# Side-chain replacements in a minibinder against phosphoenolpyruvate--glycerone phosphotransferase

The surface that the binder covered on phosphoenolpyruvate--glycerone phosphotransferase was mostly helical. Leucine, methionine, valine and isoleucine side chains formed a nonpolar patch, bordered by charged residues and a proline-containing loop. All structures and binding effects described here were predicted by computation, and none was measured.

Target sequence: MIGIVLVSHSRKLAEGIEELALEMIPRKIPLVSIGGDEDGRIGTDIDEIIEAVKEVYSENGVLIIGDVGSSLMNSKEALDILELDGYENVAVSGAPLVEGAMIAAVEANLGKGLREIKRKVESKRIIEWI

Starting sequence of the 63-residue binder: SSPLVRTIRFVANYIIEEGNLEAMEHALRFTSDPKLVDAQSPEDKAILKELRKQYRAAIKAAS

Co-folded model of the target and the binder:
């Protein structure tokens, strides 16, 4: 299944998402979270993003979900480095963090591929909010 | 409703729409857990009860 990396302004929020996914999803999802210091810096170190991706990486790839512009920018820079290191199957999404992470976890458990999952977490249904 | 229960409802609707039997059965057990249910307000207990009803109907239809 794909790995999931959450780059969040709030570690408590990211931990809550992880706990809920473990309760609602039959299988343990390869999921890691980074960021959330009180300074408001989130995903502050490109090296932290790279290490998180490597921790959950497989041939199925990794989806990074970031919640703010700087986390997304740093994640995109990390992709260039990861590609040079041979970690090419990585994507970044700015989908809503809670809903996107939960959908990604549901679909990862179903064995769906990286591109399909990115498309689903960015779908208009999630953005419109029920 | 609480942020937790709103998130559970969102994920529940998504799981039901996808129609995976194992995922729906697991989620039914989670939304039935007394540790979860007993901590909720009366409004949120009613939401969880309605979700369990929806899960049971979807599971029967998929069986």
């Amino acid at each position: 299944m794909i790995g999931i990396v959450l780059v969040s302004h709030s570690r408590k929020l990211a931990e809550g998402i992880e706990e809920l996914a473990l309760e609602m999803i039959p299988r343990k999802i390869p999921l890691v979270s980074i960021g959330g210091d009180e300074d408001g810096r989130i995903g502050t170190d490109i090296d932290e993003i790279i290490e998180a991706v490597k921790e959950v990486y497989s041939e199925n790839g990794v989806l990074i979900i970031g919640d703010v512009g700087s986390s997304l920018m740093n994640s995109k820079e990390a992709l260039d480095i990861l590609e040079l290191d041979g970690y090419e199957n990585v994507a970044v999404s700015g989908a809503p963090l809670v809903e996107g992470a939960m959908i990604a976890a549901v679909e990862a458990n179903l064995g769906k591929g990286l591109r399909e999952i990115k498309r689903k977490v960015e779908s208009k249904r999630i953005i419109e909010w029920i | 409703s609480s942020p937790l229960v709103r998130t559970i409802r969102f994920v529940a609707n998504y799981i039901i729409e996808e129609g995976n039997l194992e995922a729906m059965e697991h989620a039914l057990r989670f939304t039935s857990d007394p540790k979860l249910v007993d901590a909720q307000s009366p409004e949120d207990k009613a939401i969880l009860k309605e979700l369990r009803k929806q899960y049971r109907a979807a599971i029967k239809a998929a069986s």

The binder's first helix lay across target residues Leu20, Met24, Met102, Ile103 and Val106, while its second helix met the target mainly from Glu23 to Arg27. Each variant was made from, and compared with, the best design up to that point, termed the incumbent.

## 1. Phe10 to Tyr

Changing binder Phe10 to Tyr lowered predicted affinity. The phenylalanine, in the first helix, rested against target Glu99, Ile103 and Ile126. Tyrosine kept these partners, reached target Trp129 and formed a hydrogen bond to the backbone of Ile126. The added contacts did not explain the decline, although removing water from the hydroxyl may have cost more than the new bond returned.

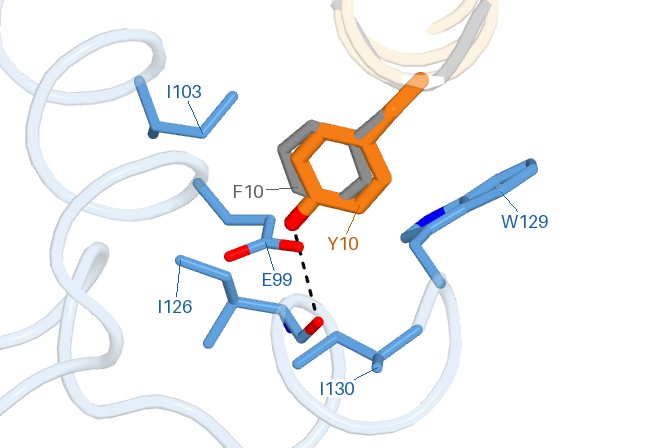
Binder Phe10 (gray) to Tyr (orange), with target Glu99, Ile103, Ile126 and Trp129 in blue. These views use one predicted model apiece and draw its polar contacts as dashes; the description keeps to bonds found in a majority of the models.

## 2. Phe30 to Asn

The replacement of Phe30 with Asn, in the binder's second helix, gave a poorer predicted binder. The ring had covered target Leu20, Glu23 and Met24, whereas asparagine reached only Glu23, hydrogen bonding to its backbone. Binder Ile8 also lost target Met24, while binder Tyr14 gained target Trp129. A small amide probably could not make up for the lost nonpolar coverage.

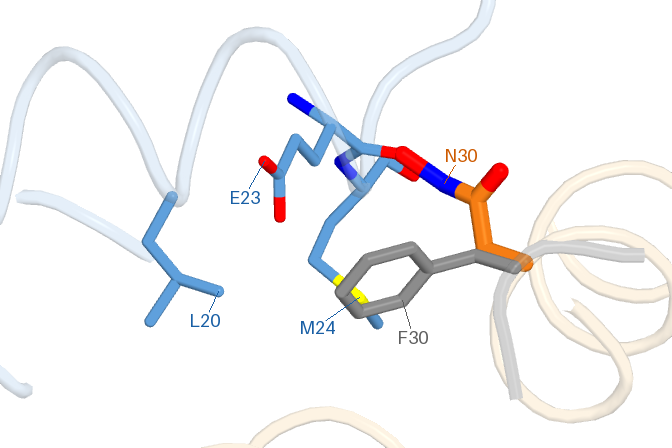
Binder Phe30 to Asn, beside target Leu20, Glu23 and Met24.

## 3. Ile8 to Leu

Ile8 to Leu, in the binder's first helix, was computed to be unfavorable. Both isomers touched target Met24, so the contacts offered no clear cause. Isoleucine branches at the beta carbon, next to the backbone, and that shape may have fitted better than the more distant branching of leucine.

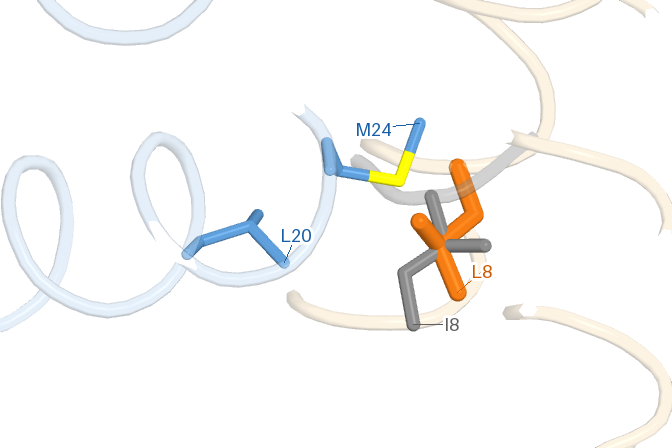
Binder Ile8 to Leu, with target Leu20 and Met24.

## 4. Phe10 to Asp

With Phe10 changed to Asp, the design was far less likely to bind, by the model. The binder could no longer be placed reliably, so no new contacts could be assigned. Aspartate presumably failed to cover target Ile103 and Ile126 as the ring had, and would have brought a negative charge near target Glu99. The starting design remained the incumbent.

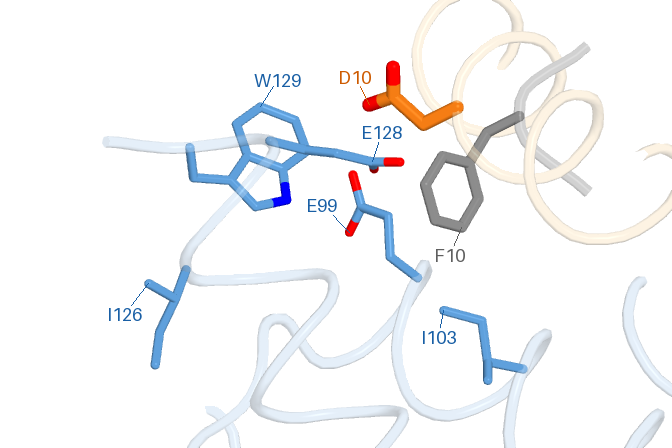
Binder Phe10 to Asp, with target Glu99, Ile103, Ile126, Glu128 and Trp129.

## 5. Thr31 to Val

Changing Thr31 to Val gave a far better predicted binder, which became the incumbent. Neither side chain at this second-helix position made a persistent contact with the target. Elsewhere, binder Glu18 gained a contact with target Leu110 and a salt bridge to target Lys112. Exchanging a hydroxyl for a methyl group may have improved the binder's own packing or helical stability, but the local contacts left so large a gain unexplained.

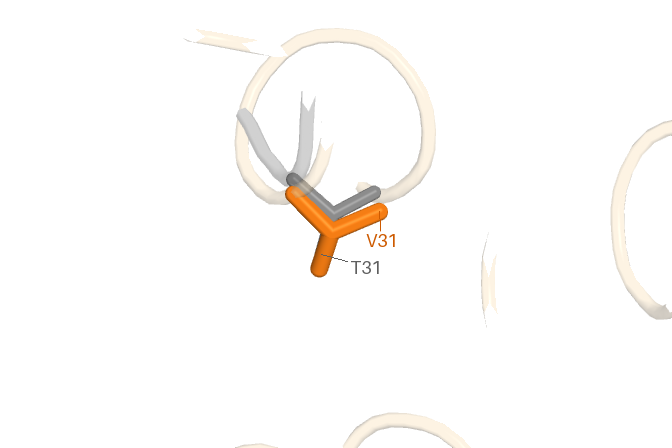
Binder Thr31 to Val, with no target residue near enough to be drawn.

## 6. Tyr14 to Lys

Predicted affinity was much lower when binder Tyr14 was changed to Lys. This first-helix tyrosine had lain against target Ile103, Val106, Glu107 and Arg125, with a hydrogen bond to Glu107. Lysine kept none of these contacts and sat near the like charge of target Lys120. The binder moved, drawing its Thr7 and Ile8 away from target Leu20, which suggested that the ring had helped hold the helix in place.

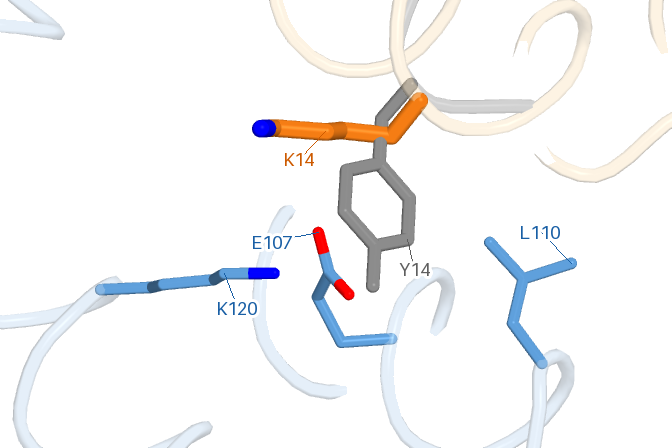
Binder Tyr14 to Lys, with the old binder overlaid on the new pose near target Glu107, Leu110 and Lys120.

## 7. Val11 to Ala

Val11 to Ala was computed to be favorable and was carried forward alongside Val31. Although smaller, alanine at this first-helix position retained the contacts with target Met24 and Met102. Binder Phe10 now also reached Met102, and binder Glu18 touched target Glu107. Removing two methyl groups may have let the helix settle more comfortably, and alanine's stronger preference for helices could also have contributed.

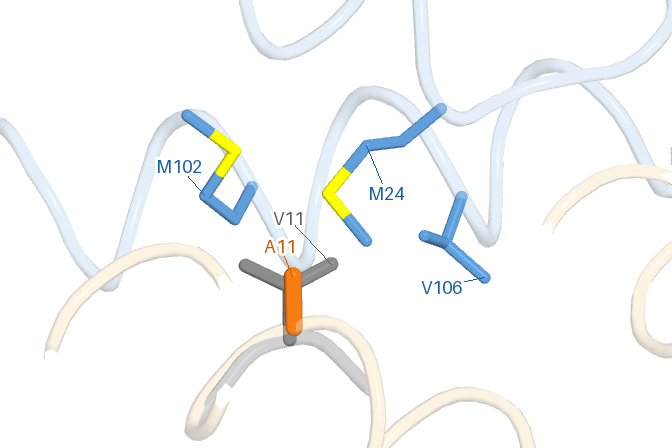
Binder Val11 to Ala, among target Met24, Met102 and Val106.

## 8. Ile8 to Val

Shortening binder Ile8 to Val left predicted affinity about the same, and the incumbent kept isoleucine. Both residues contacted target Leu20 and Met24, although binder Glu18 lost its contact with target Glu107. Together with the leucine variant, made on an earlier incumbent, this suggested that beta branching mattered more here than one additional carbon.

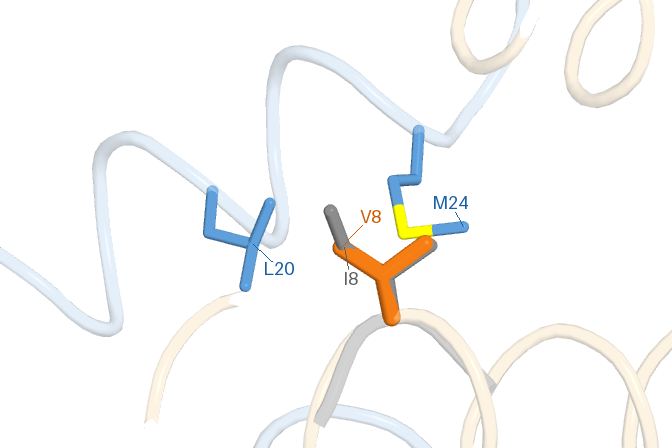
Binder Ile8 to Val, next to target Leu20 and Met24.

## 9. Ala11 to Gln

Changing Ala11 to Gln produced a far poorer predicted binder. Glutamine kept the contacts with target Met24 and Met102, added target Val106 and hydrogen bonded to the backbone of Met102. Meanwhile, binder Glu18 lost its contact with target Glu107 and its salt bridge to target Lys112. The likely difficulty was accommodating a long polar side chain in a tight, nonpolar space.

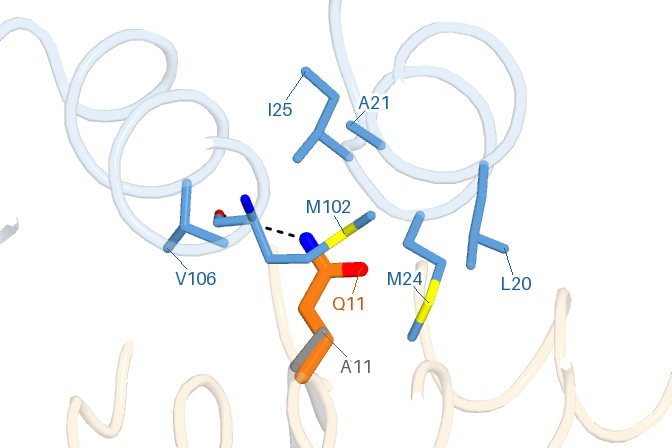
Binder Ala11 to Gln, with target residues including Met24, Met102 and Val106.

## 10. Asp33 to Asn

Binder Asp33 to Asn was computed to be roughly neutral and was not retained. The position lay in a loop, where neither residue engaged the target consistently. Exchanging a carboxylate for an amide of similar size apparently mattered little outside the interface.

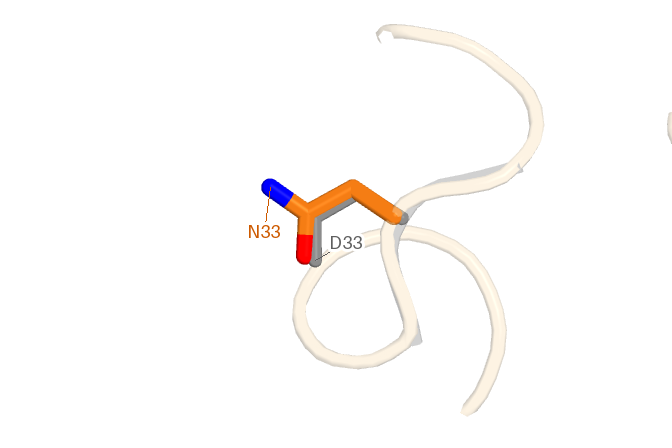
Binder Asp33 to Asn, with no target residue in drawing range.

## 11. His26 to Ala

The model rated the design less likely to bind after His26 was changed to Ala. From the binder's second helix, histidine had touched target Met24, Ile25 and Pro26 and hydrogen bonded to the target backbone at Glu23 and Ile25. Alanine kept only the packing against Ile25 and Pro26, and binder Phe10 and Glu18 lost contacts as well. The imidazole probably helped secure the place where the target helix ran into its loop.

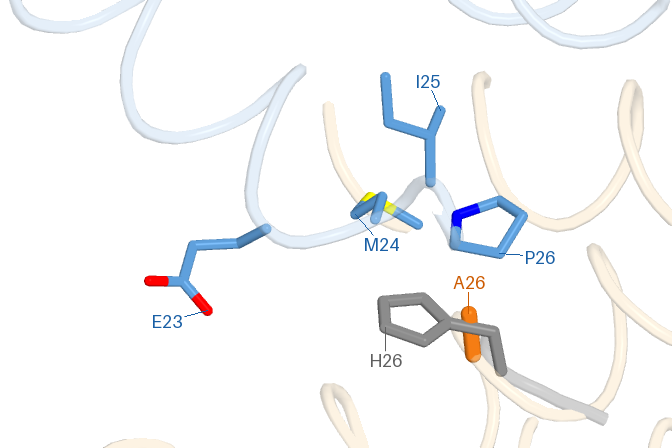
Binder His26 to Ala, alongside target Glu23, Met24, Ile25 and Pro26.

## 12. Tyr14 to Glu

Binder Tyr14 to Glu gave lower predicted affinity. Glutamate formed a salt bridge with target Lys120 but gave up target Ile103 and Val106, and a like-charge encounter with target Glu107 replaced the hydrogen bond. The binder was displaced, and its Leu4 and Thr7 left target Leu20. The salt bridge may explain why the penalty was milder than with lysine.

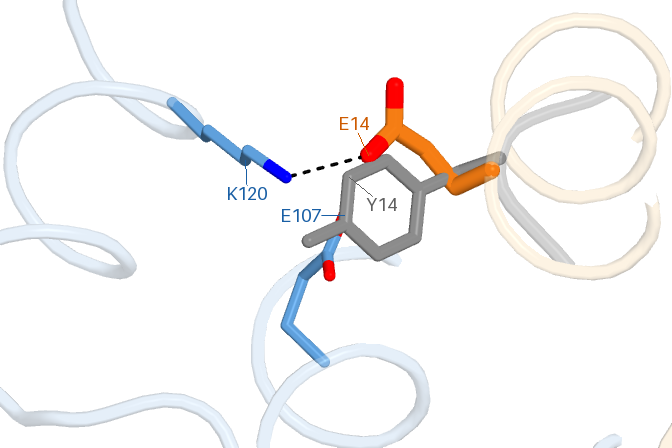
Binder Tyr14 to Glu, with the old binder superimposed on the new pose beside target Glu107 and Lys120.

## 13. Ala11 to Leu

Binder Ala11 to Leu was computed to be strongly unfavorable. Leucine touched target Met24 and Met102 as alanine had, but binder Leu4 lost target Leu20, binder Glu18 lost target Glu107, and binder His26 lost its hydrogen bond to target Ile25. These scattered losses suggested that the larger residue acted as a wedge. Since leucine and glutamine both fared badly, size seemed more important than polarity.

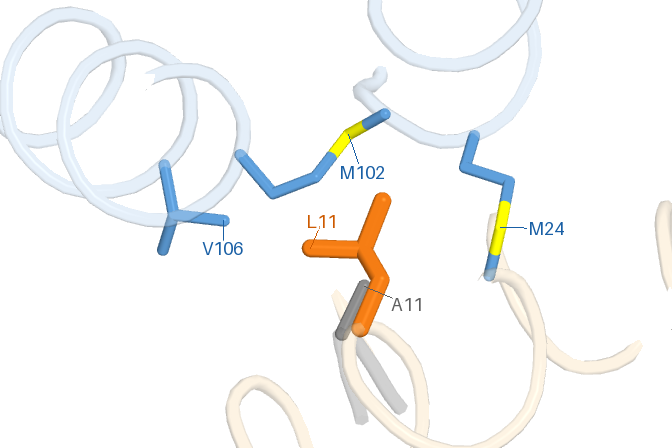
Binder Ala11 to Leu, facing target Met24, Met102 and Val106.

## 14. Ala12 to Ser

Predicted affinity was higher with binder Ala12 changed to Ser, and this variant became the incumbent. Both residues at this first-helix position only grazed target Met24, and binder Glu18 lost its packing against target Glu107. The contacts did not account for the gain, though a small polar group may have suited the edge of the interface.

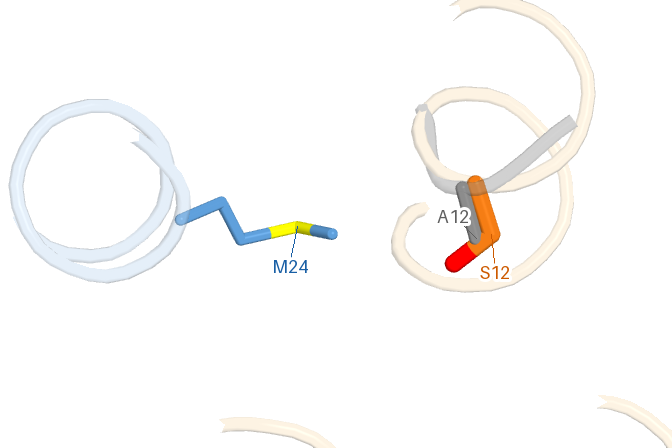
Binder Ala12 to Ser, near target Met24.

## 15. Phe10 to Met

Changing binder Phe10 to Met made binding much less likely, by the model. In the incumbent, the ring contacted target Glu99, Ile103, Ile126 and Trp129. Methionine kept Glu99 and Trp129 and reached target Met102, but lost both isoleucines, while binder Thr7 lost Met102. Nonpolar character alone appeared insufficient, perhaps because a flexible chain could not reproduce the broad, flat face of the ring.

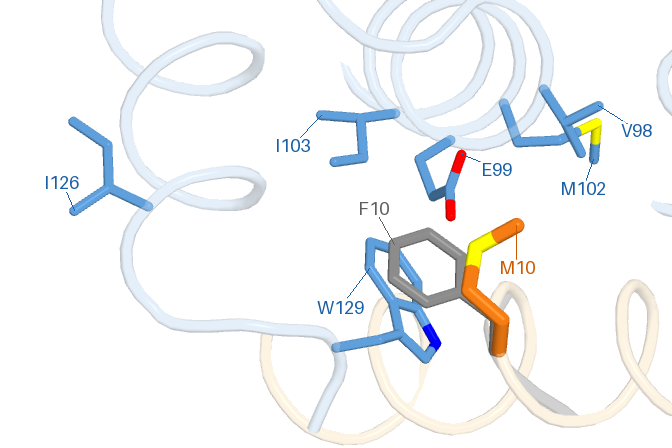
Binder Phe10 to Met, with target Glu99, Met102, Ile103, Ile126 and Trp129.

## 16. Tyr14 to Arg

Tyr14 to Arg yielded a much poorer predicted binder. Arginine made a salt bridge with target Glu107, but lost the ring's contacts with target Ile103 and Val106 and approached the positive charges of target Lys112 and Lys120. The binder again changed position, separating its Thr7 and Ile8 from target Leu20. Pairing with one charged neighbor apparently could not offset the lost packing and nearby repulsion.

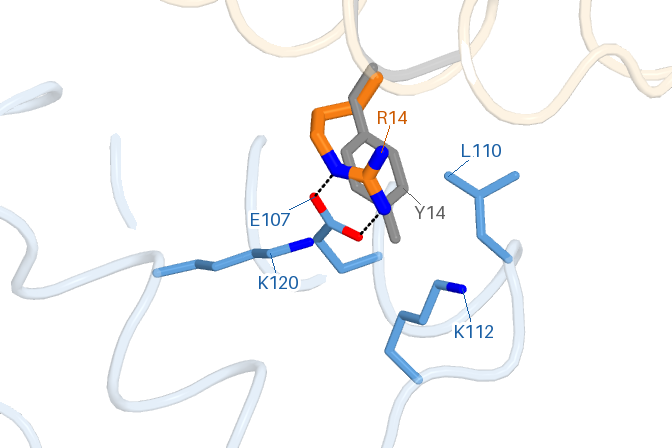
Binder Tyr14 to Arg, with the old binder overlaid on the new pose among target Glu107, Leu110, Lys112 and Lys120.

## The final design and the target's preferences

The best design overall was variant 14, which combined Thr31 to Val, Val11 to Ala and Ala12 to Ser. Its predicted affinity was far higher than that of the starting design, and its interface was modelled with confidence.

Final sequence: SSPLVRTIRFASNYIIEEGNLEAMEHALRFVSDPKLVDAQSPEDKAILKELRKQYRAAIKAAS

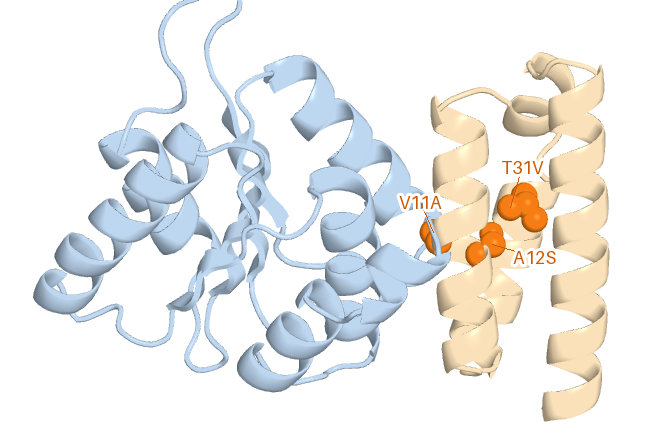
The final complex, with the target in pale blue, the binder in pale orange and the side chains that differ from the start as orange spheres.

The predictions favored a first helix with two aromatic residues flanking a very small one. Binder position 10 was best served by phenylalanine against target Ile103 and Ile126, and position 14 by tyrosine, which covered target Ile103 and Val106 while bonding to Glu107. Between them, alanine at position 11 suited target Met24 and Met102, and position 8 accepted either isoleucine or valine. On the second helix, the model preferred to keep binder His26 for its hydrogen bonds to the target backbone and binder Phe30 over the nonpolar patch. It also favored valine at binder position 31 and serine at 12, for reasons the contacts left open.

The binder replacements to avoid, by these predictions, were bulky residues at 11, either charge at 14, leucine at 8, tyrosine at 10, and loss of the ring at 10, 26 or 30. New hydrogen bonds and salt bridges did not rescue variants that crowded or uncovered the target's nonpolar surface.